Designing a minibinder against a DinB family protein

The starting design is a minibinder of 72 residues, with three helices and long acidic loops, set against a largely helical DinB family protein from a Chloroflexota bacterium. The structures and effects on binding described here may be plausible, but all are computed and none is measured.

Target sequence: MGLKRKITEFVAGLFLERPTQDKSYAELAQQLEEAGQSIEARLSERKYTEFNHRVLTHIIGIECWGQSRLRVFLGDPFVQDEYNGYRPARDVPWDELVGQFASTRSETISLARGLNSASVAPDKTVLHNQLGSLSARAWLRYLQTHASREIMQVR

Starting binder sequence: SLAALNFNADEADDEGSPAGQLFDAFMLLYTGESADDDDDDDEDAEEYRRYRLTEAQQEEFYRQMLQLMLNA

Predicted complex (target, then binder):
Amino acid sequence: MGLKRKITEFVAGLFLERPTQDKSYAELAQQLEEAGQSIEARLSERKYTEFNHRVLTHIIGIECWGQSRLRVFLGDPFVQDEYNGYRPARDVPWDELVGQFASTRSETISLARGLNSASVAPDKTVLHNQLGSLSARAWLRYLQTHASREIMQVR
Amino acid sequence: SLAALNFNADEADDEGSPAGQLFDAFMLLYTGESADDDDDDDEDAEEYRRYRLTEAQQEEFYRQMLQLMLNA
């Protein structure tokens, strides 16, 4: 196991697992909802640029890919894929893309609530292509923080 | 580094803190995107890469994380 892999596992623990270990799925769902409202507010104040479009398709692609991984905790088979297959097409108009973010976040929140209802065990993990095996709570934090930090590039 | 002495992971959500700055670097490094993204034209890919960590910034991030790991 390489040194970079060990460092990656340590930082995933530090930034994703530790901050969520005392949080319920319901609390994480609420945090996703609040963060999503903030992102939608920012998007409503911005207009199309090619750069803004690329950022938003990346956010949506990552979140949709993350949803497929969240569904594995709920019984779906694991598929070794990557976010690029979930990315909205380049020709989707900006206003439609903004609406797609809202519906995408609504589905993530629904999945977080589903994890709550199913009482998914805190020690169950699903593979992240770069970060290794993450708990469901770490996945929810990853998706929230990825979108919230990436959206700051939308100008 | 001074960040290692004052590092508190609970402050990672505070963008102004040393932990928040390291968390920003972490999130930029682990975006789920491959290094060779051939789905977009070169102009879009080039502009997007300017918001990613340079190789030097990546090496510094790994150095800081290694120091924290060894001190843990």
């Amino acid at each position: 196991m390489g040194l970079k892999r060990k460092i990656t596992e340590f930082v995933a623990g530090l930034f994703l697992e530790r901050p969520t270990q005392d949080k319920s799925y319901a609390e994480l769902a609420q945090q996703l909802e609040e963060a999503g409202q903030s992102i939608e507010a920012r998007l409503s104040e911005r207009k199309y640029t090619e750069f803004n479009h690329r950022v938003l398709t990346h956010i949506i692609g990552i979140e949709c890919w993350g949803q497929s991984r969240l569904r594995v905790f709920l019984g779906d088979p694991f598929v070794q894929d990557e976010y690029n297959g979930y990315r909205p097409a380049r020709d989707v108009p900006w206003d439609e893309l903004v609406g797609q973010f809202a519906s995408t976040r609504s589905e993530t929140i629904s999945l977080a609530r589903g994890l709550n209802s199913a009482s998914v065990a805190p020690d169950k993990t699903v593979l992240h292509n770069q970060l290794g095996s993450l708990s469901a709570r770490a996945w929810l934090r990853y998706l929230q923080t990825h979108a919230s930090r990436e959206i700051m590039q939308v100008r | 580094s001074l960040a290692a002495l004052n590092f508190n992971a609970d402050e990672a959500d505070d963008e102004g803190s040393p932990a928040g700055q390291l968390f920003d670097a972490f999130m930029l490094l682990y975006t789920g995107e491959s290094a060779d993204d051939d789905d977009d034209d070169d102009e879009d890919a080039e502009e997007y890469r300017r918001y990613r960590l340079t190789e030097a910034q990546q090496e510094e991030f790994y150095r800081q994380m290694l120091q924290l790991m060894l001190n843990a």

The binder's first helix lays F23, F26, M27 and Y30 across a target surface that includes V11, F15, L16, L131, Y142 and R149. Its second helix meets target F51, R54, V55 and H58, and its third covers target I7, F10 and V11. Substitutions always refer to the binder, and each trial is compared with the parent, the best design so far.

Trial 1 is L68F, in the third helix, where the leucine rests on target F10. The variant underperforms in silico. The phenylalanine keeps F10 and also reaches target L14, so the contacts do not explain the setback.

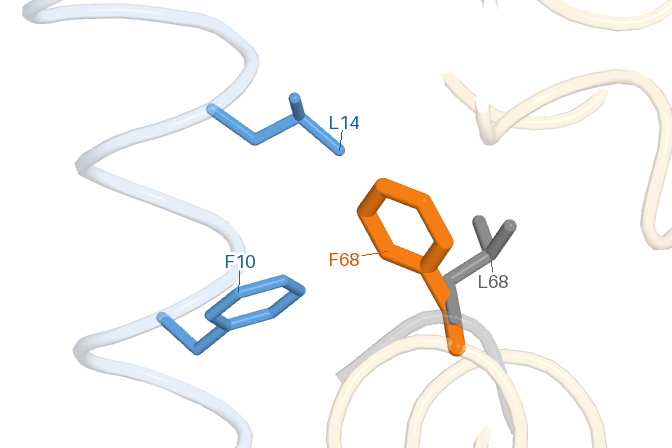
L68F beside target F10 and L14, with the old side chain in gray, the new one in orange and target residues in blue. In every panel, a dashed line is a polar contact in that particular model; the description keeps to bonds found in a majority of the models.

Trial 2, L68M, replaces the same leucine against target F10. Predicted binding is essentially unchanged. Methionine also rests on F10, so the site may accept a flexible aliphatic chain more readily than a rigid ring. L68 stays.

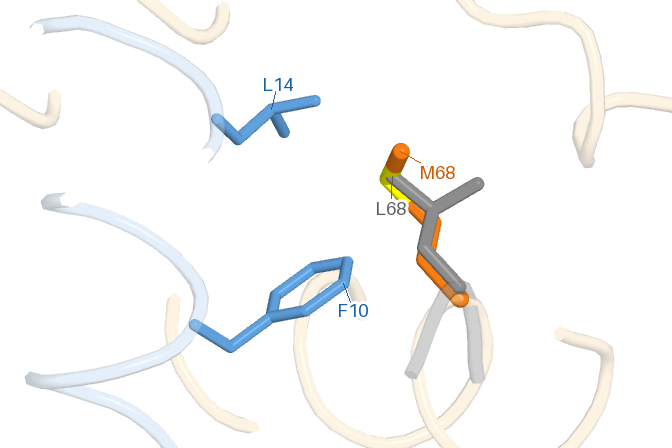
L68M with target F10 and L14.

Trial 3 is A9I, at a loop alanine touching target L14. It matches the parent in silico and is set aside. Isoleucine extends to target F15 as well, but the extra hydrophobic contact brings no evident benefit.

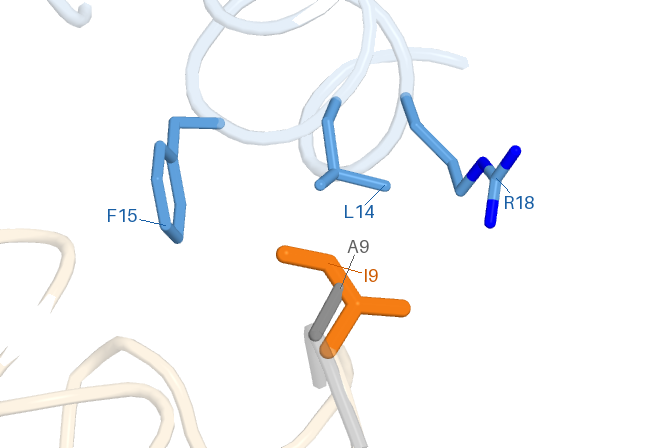
A9I with target L14, F15 and R18.

In trial 4, D37Y replaces a loop aspartate that has no lasting contact with the target. Predicted binding holds level, and the parent stands. The tyrosine lies against target R54 and R87, though a contact made from a presumably mobile loop may be worth little.

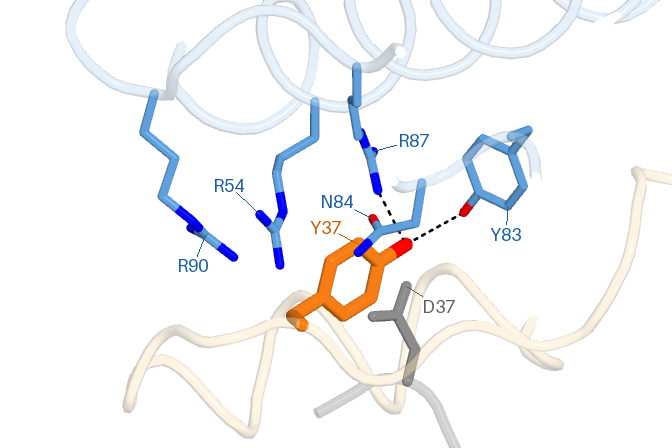
D37Y, with the old binder overlaid on the new pose, near target R54, Y83 and R87.

Trial 5 combines A9P/E47L. The loop alanine touches target L14, and the glutamate, in the second helix, leans on target F51. The pair is predicted to strengthen binding and becomes the parent. Both new residues keep those partners. Proline may stiffen the loop, and leucine suits an aromatic face better than a charged residue does, but the contributions cannot be separated.

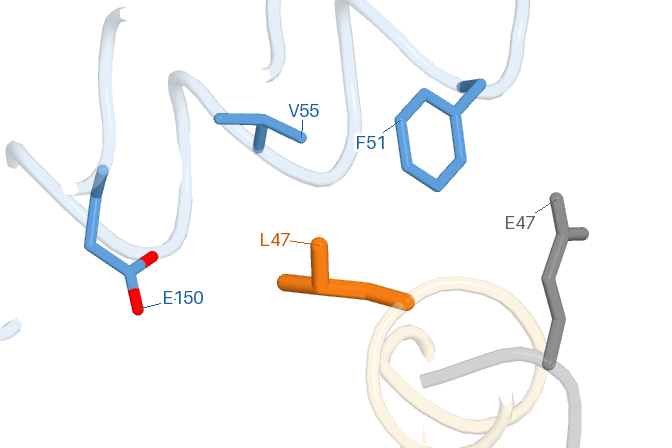
E47L, with the old binder overlaid on the new pose, near target F51, V55 and E150.

Trial 6 is Y51T, at a second-helix tyrosine lying against target E150 and Q153. The variant outperforms in silico and is carried forward. Threonine keeps Q153, while binder D42 gains a salt bridge to target R54 and binder D44 settles against target E50 and F51. The smaller side chain may let this region seat more comfortably.

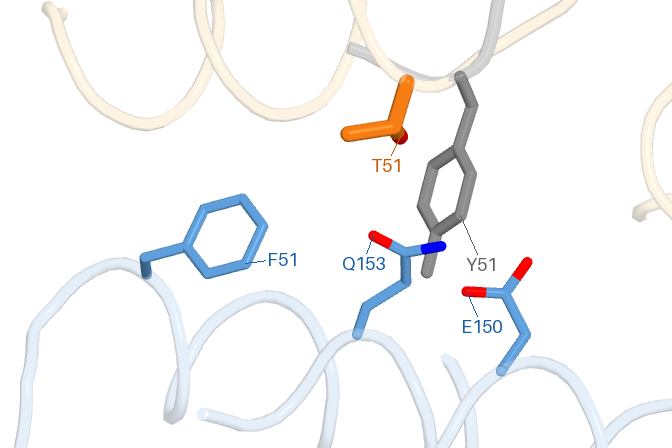
Y51T with target F51, E150 and Q153.

Trial 7, S34E, changes a loop serine that grazes target Y83. There is no appreciable change in predicted binding, and serine stays. The glutamate lies near the like charge of target E82, a repulsion that the loop apparently tolerates.

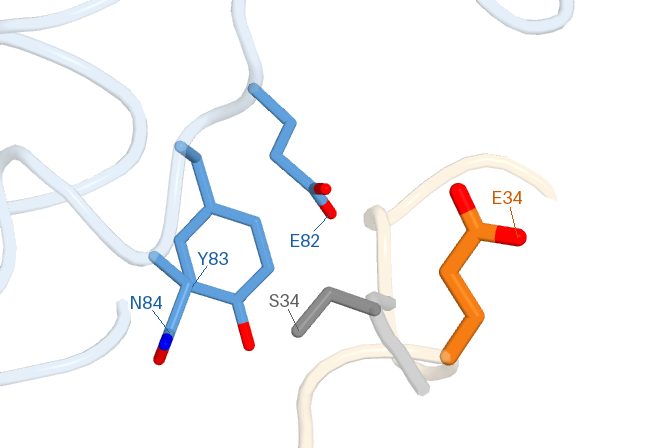
S34E with target E82, Y83 and N84.

Trial 8 is Y48S. This second-helix tyrosine covers target F51, R54 and V55 and hydrogen bonds to target H58 and E150. The substitution is predicted to weaken binding and is dropped. Serine makes no consistent contact, and binder D42 and D44 lose their recent gains. The patch probably needs a large side chain to fill it.

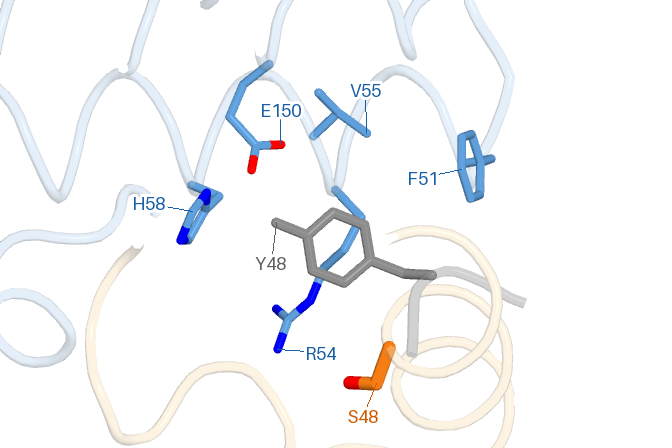
Y48S with target F51, R54, V55, H58 and E150.

Trial 9 introduces E33L, where the loop glutamate only brushes target Y83 and Q130. It underperforms in silico, so the parent remains. Leucine finds target V55 and H58, but the backbone hydrogen bonds from binder Y30 to target Y142 and from binder G32 to target Q130 disappear. The new packing may pull the loop out of place.

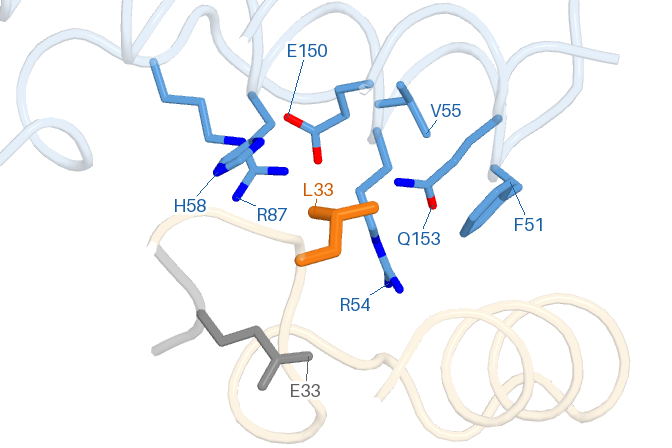
E33L, with the old binder overlaid on the new pose, near target R54, V55 and H58.

Trial 10 is F26V/M27G, in the first helix. The phenylalanine sits among target V11, F15, L16 and L131, and the methionine against target Y142, T145, H146 and R149. The pair is predicted to weaken binding severely and is discarded. No reliable bound arrangement emerges. Both substitutions remove hydrophobic bulk, and glycine may also loosen the helix, but neither can be blamed alone.

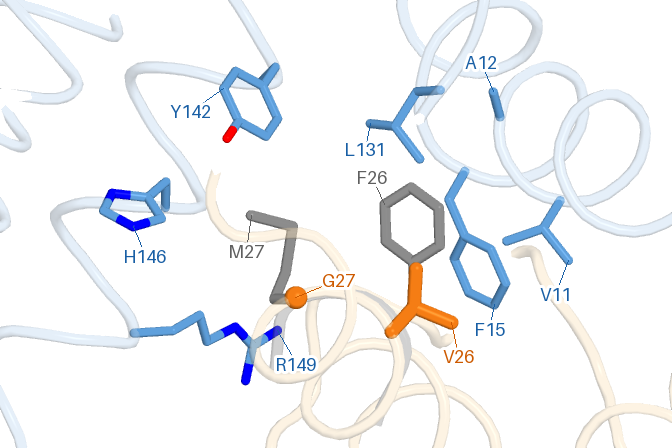
F26V/M27G with target V11, F15, L131, Y142, H146 and R149.

Trial 11 pairs Y30G/Y48W. Binder Y30, in the first helix, contacts target T8, Q130 and L131, with hydrogen bonds to T8 and, through its backbone, to target Y142. Binder Y48 covers target F51, R54 and V55 and bonds to H58 and E150. This variant outperforms in silico and becomes the parent. Glycine merely skims the target, while tryptophan spreads over F51, R54, V55 and H58. A broader ring fits the earlier suggestion that position 48 needs bulk, although the glycine could also contribute.

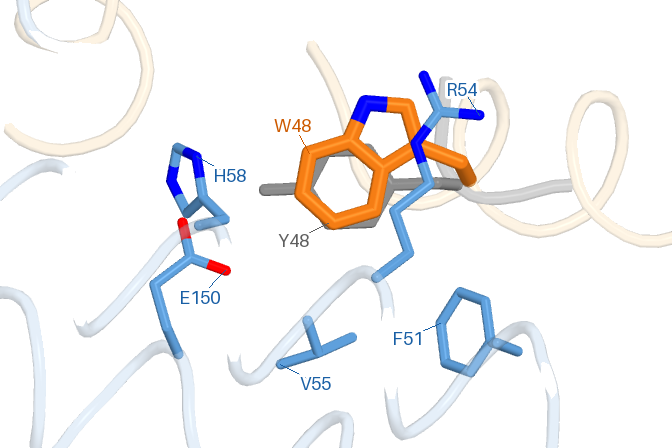
Y48W with target F51, R54, V55, H58 and E150.

Trial 12 is T31S/D42S. The threonine, at the end of the first helix, touches target H58, and the loop aspartate now has no regular partner. The variant ties with the parent in silico and is not kept. S31 makes a backbone hydrogen bond to H58 and S42 stays clear of the target, so the threonine's methyl group seems dispensable.

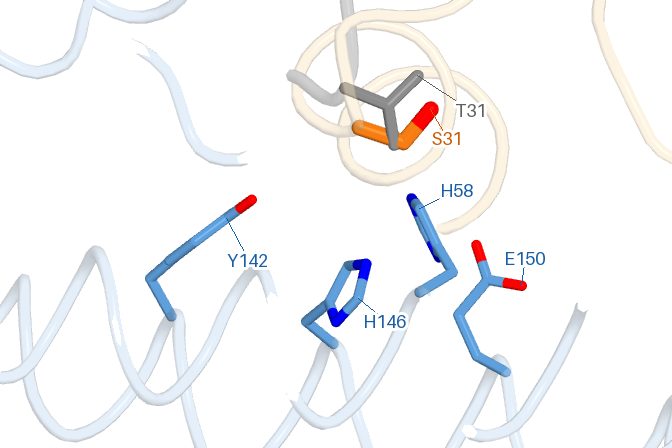
T31S with target H58, Y142, H146 and E150.

Trial 13, G20D, alters a first-helix glycine whose backbone hydrogen bonds to target R149. Binding is predicted to weaken, and glycine stays. Aspartate might seem a natural partner for arginine, yet it forms no stable contact, and binder F7, P9 and A12 lose their packing on target L14 and F15. There may be too little room here for a side chain.

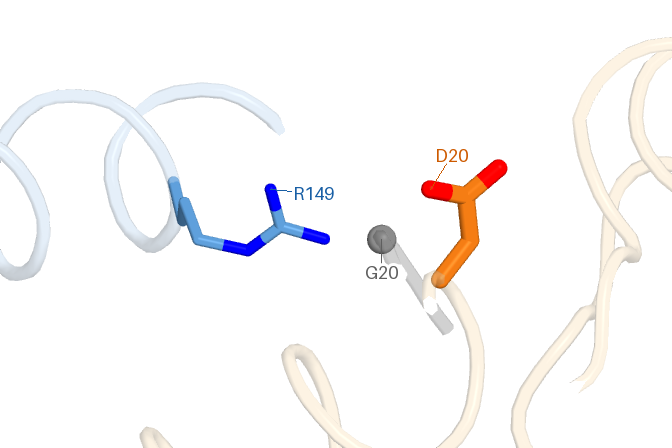
G20D with target R149.

Trial 14 combines G20D/T31S, at the glycine bonded to target R149 and the threonine touching target H58. The combination underperforms in silico and is dropped. S31 again bonds to H58 through its backbone, but D20 finds no partner and the same loop packing is lost. Since G20D does this alone, it is the likely cause.

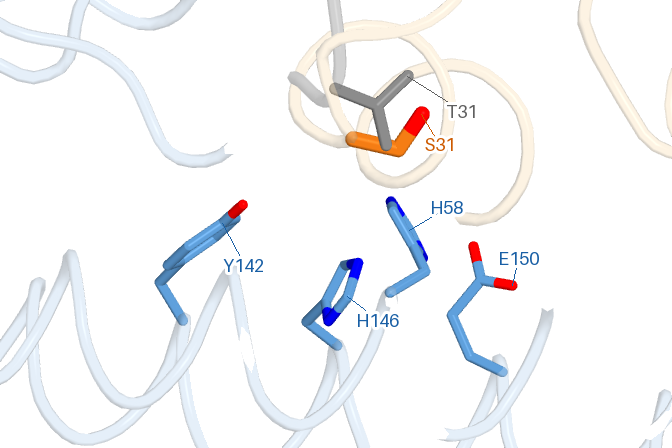
T31S with target H58, Y142, H146 and E150.

Trial 15 is F26Q/A45T. The phenylalanine nestles among target V11, A12, F15, L16 and L131, while the second-helix alanine scarcely reaches target R54. The variant underperforms by a wide margin in silico and is discarded. The complex can no longer be placed with confidence. A45T is not tested alone, but F26 is replaced in both collapses, which suggests that this hydrophobic pocket needs a large nonpolar occupant.

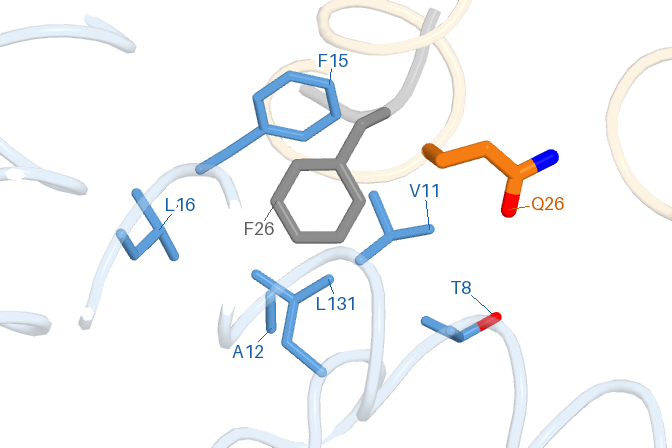
F26Q with target V11, A12, F15, L16 and L131.

Trial 16, L2I, changes a leucine near the amino terminus with no persistent target contact. Predicted binding stays much the same, as does the parent. Isoleucine likewise stays off the target, which probably explains the indifference.

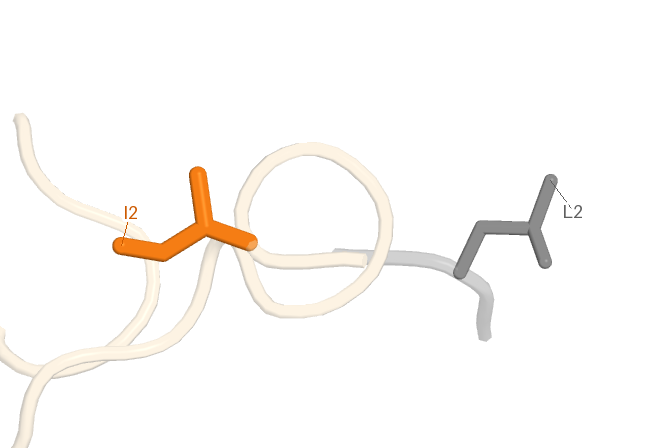
L2I, with the old binder overlaid on the new pose and no target residue close enough to draw.

Trial 17 is D14K/T31S. The loop aspartate has no settled contact, and the threonine rests on target H58. The pair performs on a par with the parent in silico and is set aside. K14 finds no partner, S31 repeats its backbone bond, and binder E33 gains salt bridges to target R54 and R87. These loop charge pairs appear to add little.

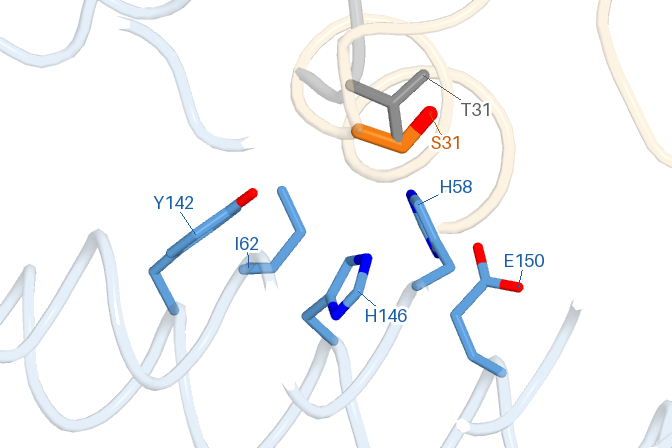
T31S with target H58, I62, Y142 and H146.

Trial 18 makes two loop substitutions, F7V/D38I. The phenylalanine touches target F15, and the aspartate forms a salt bridge with target R54. Together they are predicted to strengthen binding, and both are kept. Neither new residue holds a contact, but binder D44 now meets target F51 and pairs with R54. That rearrangement may help, though the contacts give no clear explanation or way to divide the credit.

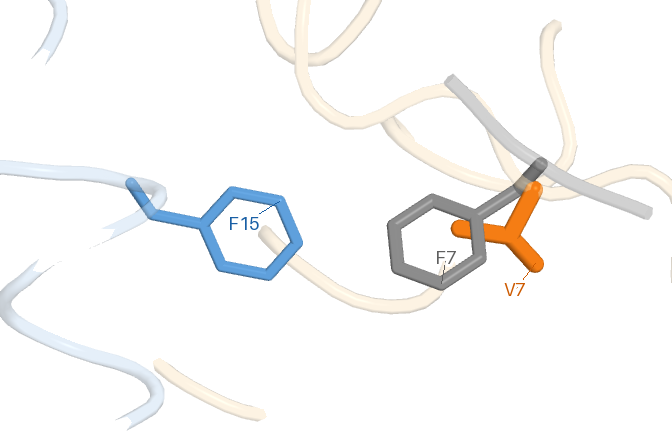
F7V with target F15.

The best design overall carries F7V/A9P/Y30G/D38I/E47L/Y48W/Y51T. It far outperforms the starting design in silico, and its interface is modelled with confidence.

Final binder sequence: SLAALNVNPDEADDEGSPAGQLFDAFMLLGTGESADDIDDDDEDAELWRRTRLTEAQQEEFYRQMLQLMLNA

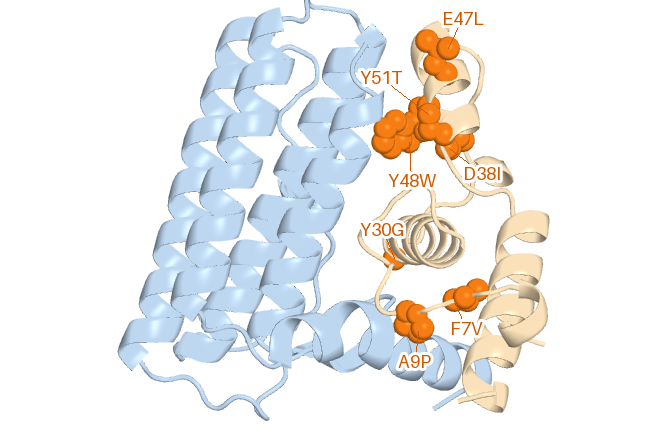
The final complex, with the target in pale blue, the binder in pale orange and side chains that differ from the start as orange spheres.

The predictions favor a binder anchored by large nonpolar side chains on the first helix. Binder F26 fills the pocket of target V11, A12, F15, L16 and L131, flanked by F23 and by M27, which lies on target Y142, T145 and H146. Position 20 is best left as glycine, its backbone bonded to target R149, with binder D24 supplying a salt bridge to that arginine.

On the second helix, the favored designs put a large aromatic at position 48 over target F51, R54, V55 and H58, leucine at 47 against target F51, and a small residue such as threonine at 51 beside target Q153. The third helix covers target I7, F10, V11 and L14 with nonpolar side chains, and position 68 fares better with leucine or methionine than with phenylalanine.

The predictions argue against small or polar replacements in the F26 and M27 anchor, serine at 48, aspartate at 20 and leucine at 33. Extra loop contacts alone bring little predicted benefit and can come at the expense of backbone hydrogen bonds already in place.